The target is the phage head closure protein from Hyphomicrobiales: MTVFFIDPGRFRAPLALDVADLEPDGAGGLTGGWTETASFYGRVEPVAAGPRFAGDQFLEDTTHRITIRHRADVKAGMRLRKAGRHFAILSVHDPDESGRYLVCLAREEQL

The starting antibody Fv, with heavy (HC) and light (LC) chains each numbered sequentially, is: VH: QVQLQESGPGLVKPSQTLSLSCTVSGGSITDSNYFWSWIRQYPGKGLEWIGYITHSGSTNYNPSLKSRITISQHTSENQFSLKLNSVTVADTAVYYCARYGEDLGGDTDFDIWGQGTMVTVSS VL: QSVLTQPPSASGSPGQSVTISCTGTSSDVEGYGDVSWYQHHPGKAPKLIISEDSNRPSGVPDRFSGSKSGNTASLTVSGLQAEDEAEYYCSSITSDSYMVFGGGTKLTVL

Every structure and outcome here comes from computation, not from an assay.

## Variant 1: LC T94S

LC T94 sits in CDR-L3, with unknown contacts because the starting Fv cannot be placed reliably on the target. It would seem that LC T94S leaves predicted affinity higher, making this the working design.

The serine makes a backbone hydrogen bond with target R69. Threonine could do that too, so the contact doesn't explain why losing a methyl group helps.

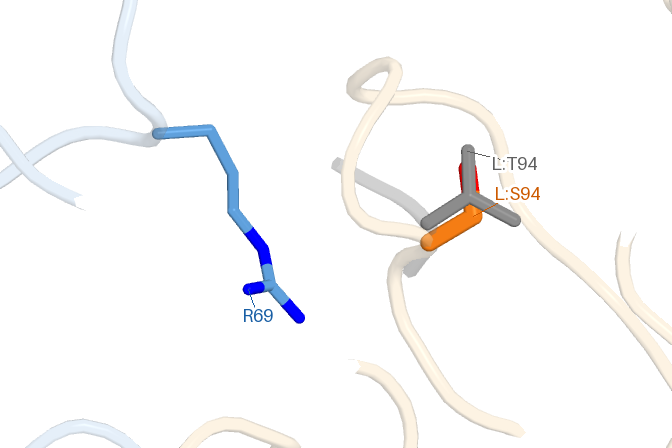
LC T94S beside target R69, with the old side chain gray, the new one orange and target residues blue. These views use one predicted model apiece and draw its polar contacts as dashes; the text follows the consensus of the predictions, so the two can differ.

## Variant 2: LC G31S + Y32F + I93N

In CDR-L1, LC G31 and Y32 graze target Y101, and the latter also target F11. LC I93 rests against target R12 and Y41, with a backbone hydrogen bond to R69. For this variant, predicted affinity declines sharply, and the working design stays.

No reliable complex emerges. Making LC I93 polar may cost hydrophobic packing, but the mutations cannot be separated.

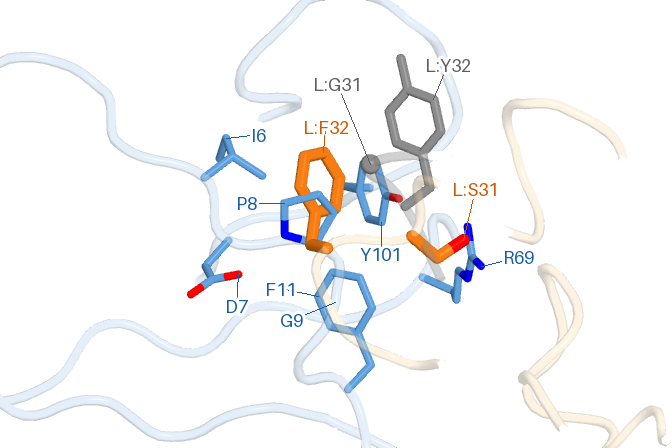
LC G31S + Y32F overlaid on the earlier pose, near target F11, R69 and Y101.

## Variant 3: HC Y100E

HC Y100, in CDR-H3, lies against target R12, P14 and Y41 and hydrogen-bonds to the R12 backbone. In this model, HC Y100E appears to leave the Fv far worse at binding, and it is dropped.

The binding mode becomes uncertain, probably because a short, charged glutamate cannot replace the ring's broad packing surface.

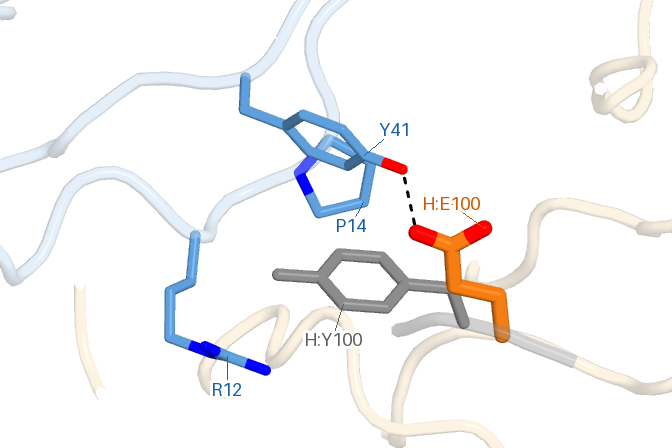
HC Y100E with target R12, P14 and Y41.

## Variant 4: HC T108D + LC G31Y

HC T108, in CDR-H3, leans on target R12, while LC G31 brushes target Y101. Once both mutations are made, the Fv is predicted to grip more tightly than the working design, so both carry forward.

HC D108 forms a salt bridge with target K82, a backbone hydrogen bond with R12, and packing contacts with A13 and P14. LC Y31 only skims target P8 and G9. Elsewhere, HC S58 switches its hydrogen bonding from target E36 to S39. The aspartate's contacts look helpful, but neither mutation is tested alone.

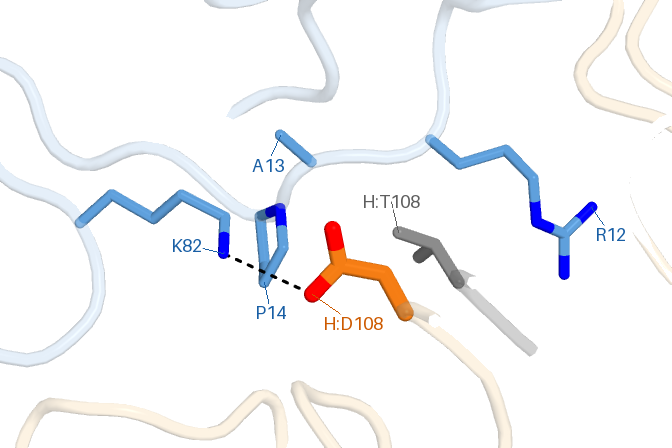
HC T108D with target R12, A13, P14 and K82.

## Variant 5: HC S32Y + LC D34E

HC S32, in CDR-H1, just reaches target R81. LC D34, in CDR-L1, meets target R12 through packing and a backbone hydrogen bond. Carrying both mutations, the Fv forms a stronger modelled interaction and becomes the working design.

HC Y32 covers target A83 and G84, while LC E34 keeps only the backbone bond. Neighboring HC N33 gains hydrogen bonds to the target backbone at P14 and R81. A flat ring plausibly suits this loop of small residues, though the gain belongs to the pair.

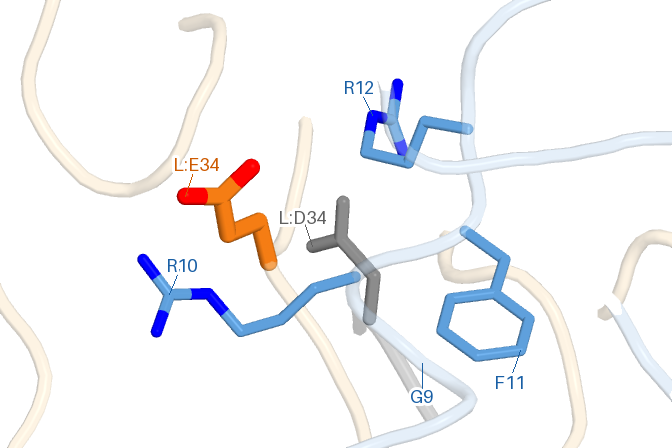
LC D34E with target G9, R10, F11 and R12.

## Variant 6: HC Y100E

In the current background, HC Y100 contacts target P14 and Y41 and still bonds to the R12 backbone. One would expect HC Y100E to bind far more weakly than the working design, which is retained.

Again there is no dependable pose, suggesting that the contacts gained nearby cannot compensate for this tyrosine.

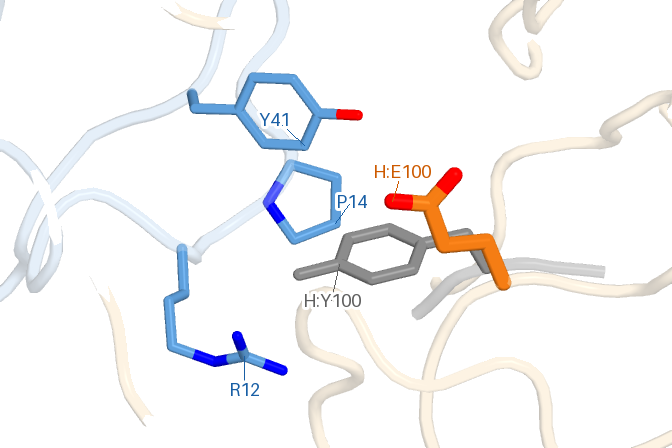
HC Y100E overlaid on the earlier pose, with target R12, P14 and Y41.

## Variant 7: HC D103R + LC E52D + LC S92H

HC D103 (CDR-H3) grazes target A83, LC E52 (CDR-L2) has no consistent contact, and LC S92 (CDR-L3) brushes target R12. These mutations would seem to leave predicted affinity higher, and all three are kept.

The Fv shifts position. LC D52 settles against target R10, while HC R103 and LC H92 make no lasting contact. LC Y31 now engages target R100 and Y101, and HC Y52 bonds to the target S39 backbone, although LC E34 loses its bond to target R12. The benefit may come from this overall reseating.

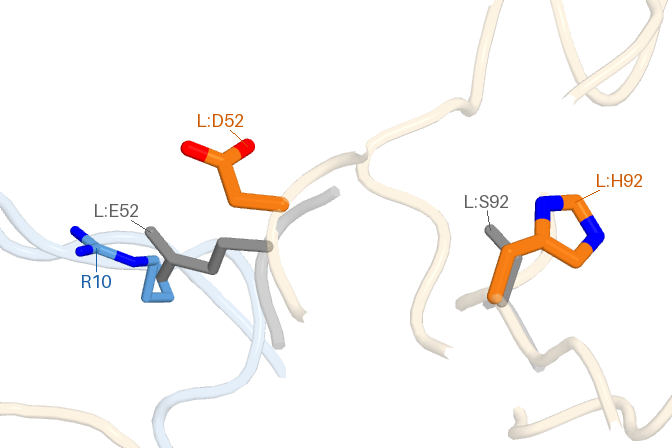
LC E52D + S92H with target R10, the old binder overlaid on the new pose.

## Variant 8: HC D108A

HC D108 pairs with target K82 and lies along R12, A13 and P14. For HC D108A, computed affinity holds about steady, and the working design keeps aspartate.

Alanine touches that stretch only lightly, and HC Y32 and N33 rearrange their contacts. The salt bridge therefore looks dispensable, perhaps because its attraction barely repays the cost of desolvating both charges.

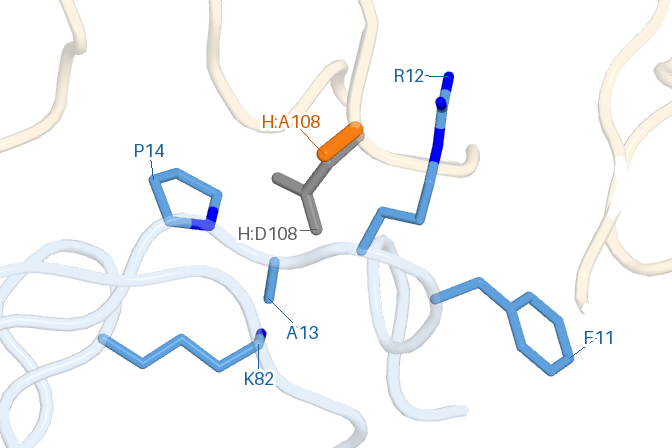
HC D108A with target F11, R12, A13, P14 and K82.

## Variant 9: HC D108R

The same aspartate, between target R12 and K82, now becomes arginine. In this model, HC D108R appears to make the Fv much worse at binding, and it is discarded.

No convincing complex is found. Since alanine is tolerated, the likely problem is added bulk or positive charge beside two basic target residues.

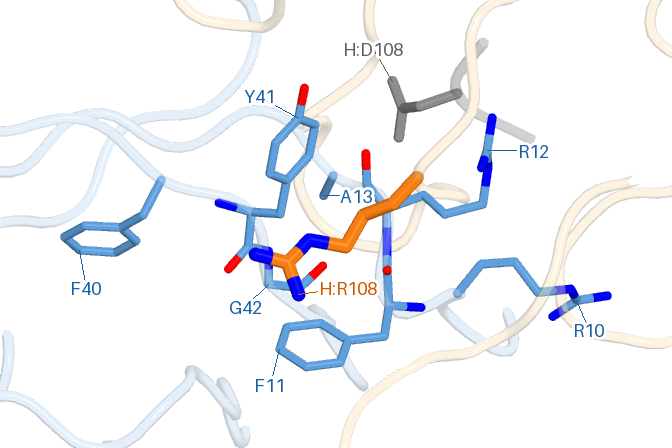
HC D108R overlaid on the earlier pose, near target R10, F11, R12 and Y41.

## Variant 10: HC Y100F + HC D107S + LC N55S

HC Y100 bonds to the target R12 backbone. Target R10 is held by a salt bridge from HC D107 and a hydrogen bond from LC N55. Once these mutations are made, the predicted grip is far looser, so none is kept.

The Fv has no trustworthy placement. Phenylalanine keeps the ring but lacks the hydroxyl, and the serines may release target R10; either loss could be responsible.

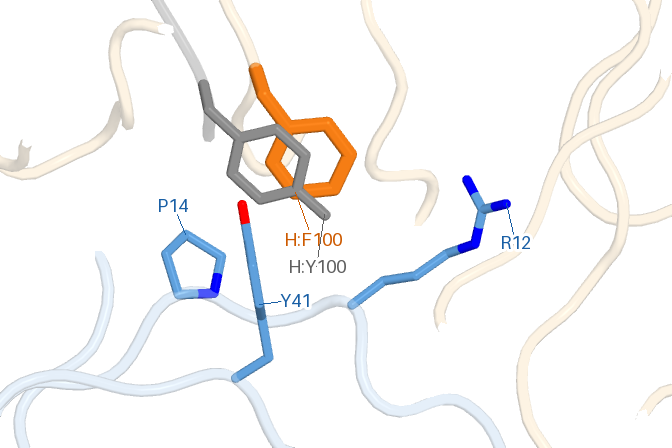
HC Y100F with target R12, P14 and Y41.

## Variant 11: HC S58L + LC E34Y + LC S51R

HC S58, in CDR-H2, hydrogen-bonds to target S39. LC E34 now touches target F11 and forms a salt bridge with R43, while framework LC S51 skims target R10 and R12. Carrying these mutations, the Fv forms a much weaker modelled interaction, and the working design stands.

New contacts cannot be assigned. Each replacement is larger, so crowding may compound the lost polar bonds.

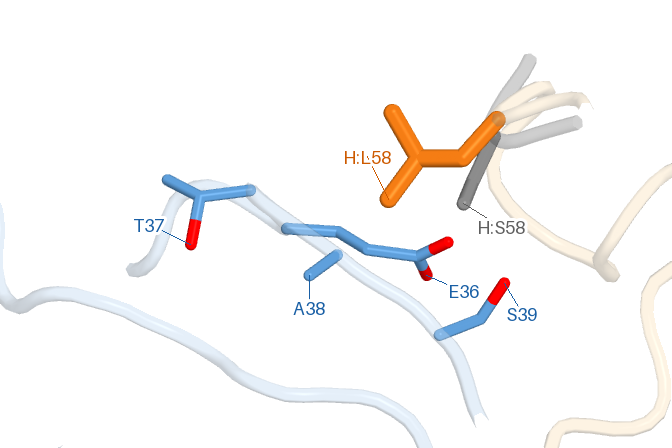
HC S58L overlaid on the earlier pose, with target E36 through S39.

## Variant 12: LC I93Y

LC I93 nestles against target Y41 and R69, with a backbone hydrogen bond to the latter. One would expect LC I93Y to bind far more weakly than the working design, so isoleucine stays.

The model settles on no clear pose. This spot probably fits a compact hydrophobic side chain and lacks room for tyrosine.

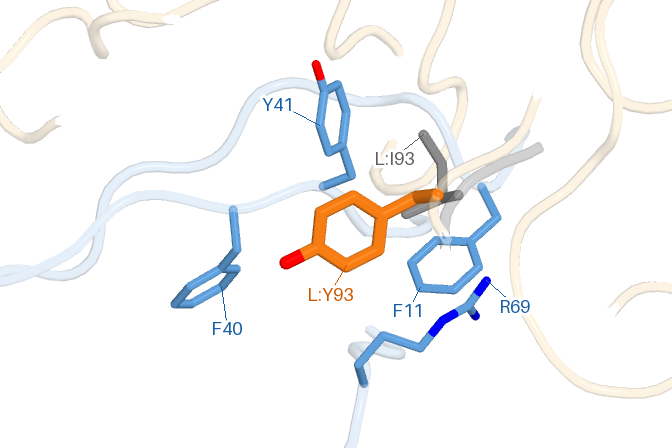
LC I93Y overlaid on the earlier pose, with target F11, F40, Y41 and R69.

## Variant 13: HC N33L + T54N

HC N33 hydrogen-bonds to the target backbone at P14, R81 and A83, and HC T54 (CDR-H2) to target E36. For this variant, predicted affinity falls steeply, and the pair is dropped.

The complex is unresolved. Leucine's side chain cannot hydrogen-bond, which is a plausible cause, although HC T54N may contribute.

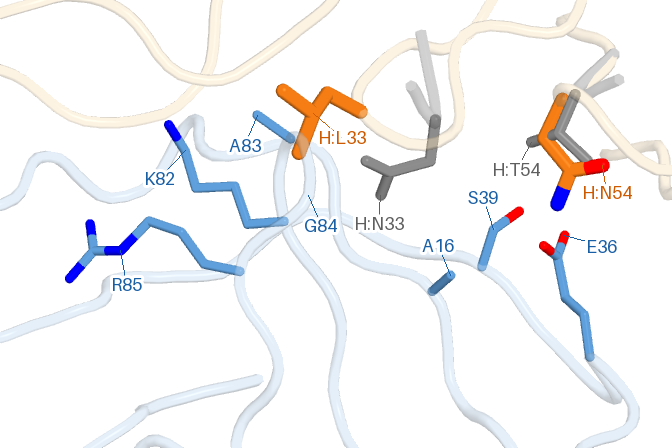
HC N33L + T54N overlaid on the earlier pose, near target E36, K82 and A83.

## Variant 14: HC N33S + LC Y32F + LC M99W

Besides its backbone partners, HC N33 touches target K82. LC Y32 lies against target R69, R100 and Y101, and LC M99 (CDR-L3) against target Y41. In this model, the combination appears to leave binding far worse, and it is not adopted.

No reliable contacts emerge. Serine may be too short, tryptophan too large, or the tyrosine hydroxyl needed. LC Y32F also appears in variant 2, but never alone.

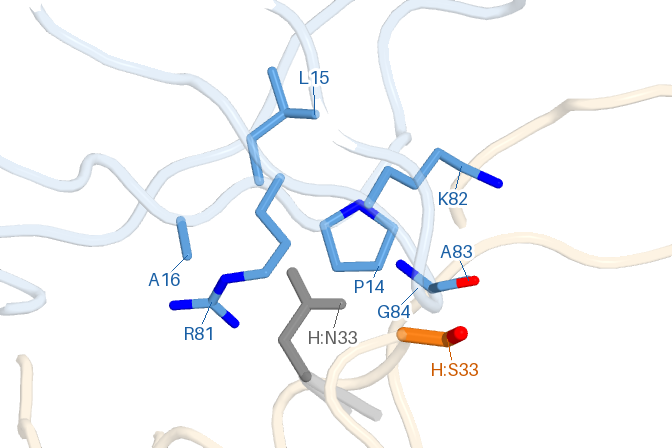
HC N33S overlaid on the earlier pose, near target P14, R81, K82 and A83.

## What the predictions favor

The best design is variant 7, predicted to bind far better than the start. It carries HC S32Y + D103R + T108D and LC G31Y + D34E + E52D + S92H + T94S.

Its sequence is: VH: QVQLQESGPGLVKPSQTLSLSCTVSGGSITDYNYFWSWIRQYPGKGLEWIGYITHSGSTNYNPSLKSRITISQHTSENQFSLKLNSVTVADTAVYYCARYGERLGGDDDFDIWGQGTMVTVSS VL: QSVLTQPPSASGSPGQSVTISCTGTSSDVEYYGEVSWYQHHPGKAPKLIISDDSNRPSGVPDRFSGSKSGNTASLTVSGLQAEDEAEYYCSHISSDSYMVFGGGTKLTVL

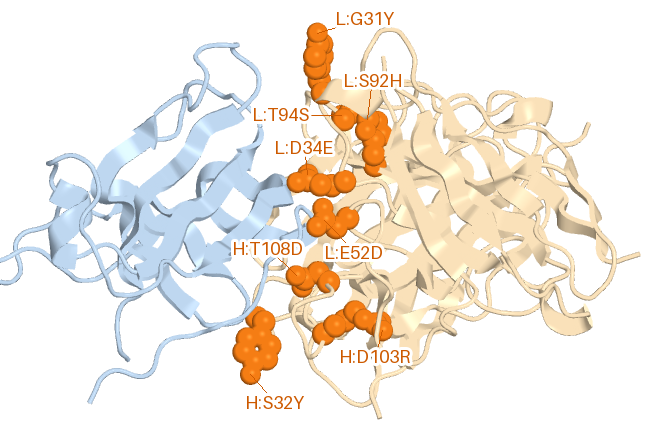
The final complex, with the target pale blue, the binder pale orange and side chains that differ from the start as orange spheres.

The predictions favor aromatic and hydrophobic packing around target P14 and Y41. Single mutations best support tyrosine at HC 100 and isoleucine at LC 93, with HC F35, HC Y52 and LC M99 completing the modelled patch. Tyrosines at HC 32, LC 31 and LC 32 cover target loops.

Acidic HC D107, HC D109 and LC E34 complement target R10, R12 and R43, respectively. Short polar HC N33, T54 and S58 supply hydrogen bonds, though none of these residues is tested alone. HC 108 accepts a small side chain, either aspartate or alanine.

The predictions argue against glutamate at HC 100, arginine at HC 108 and tyrosine at LC 93. More tentatively, they disfavor removing the polar partners of target R10, S39 and R43, or those of its exposed backbone.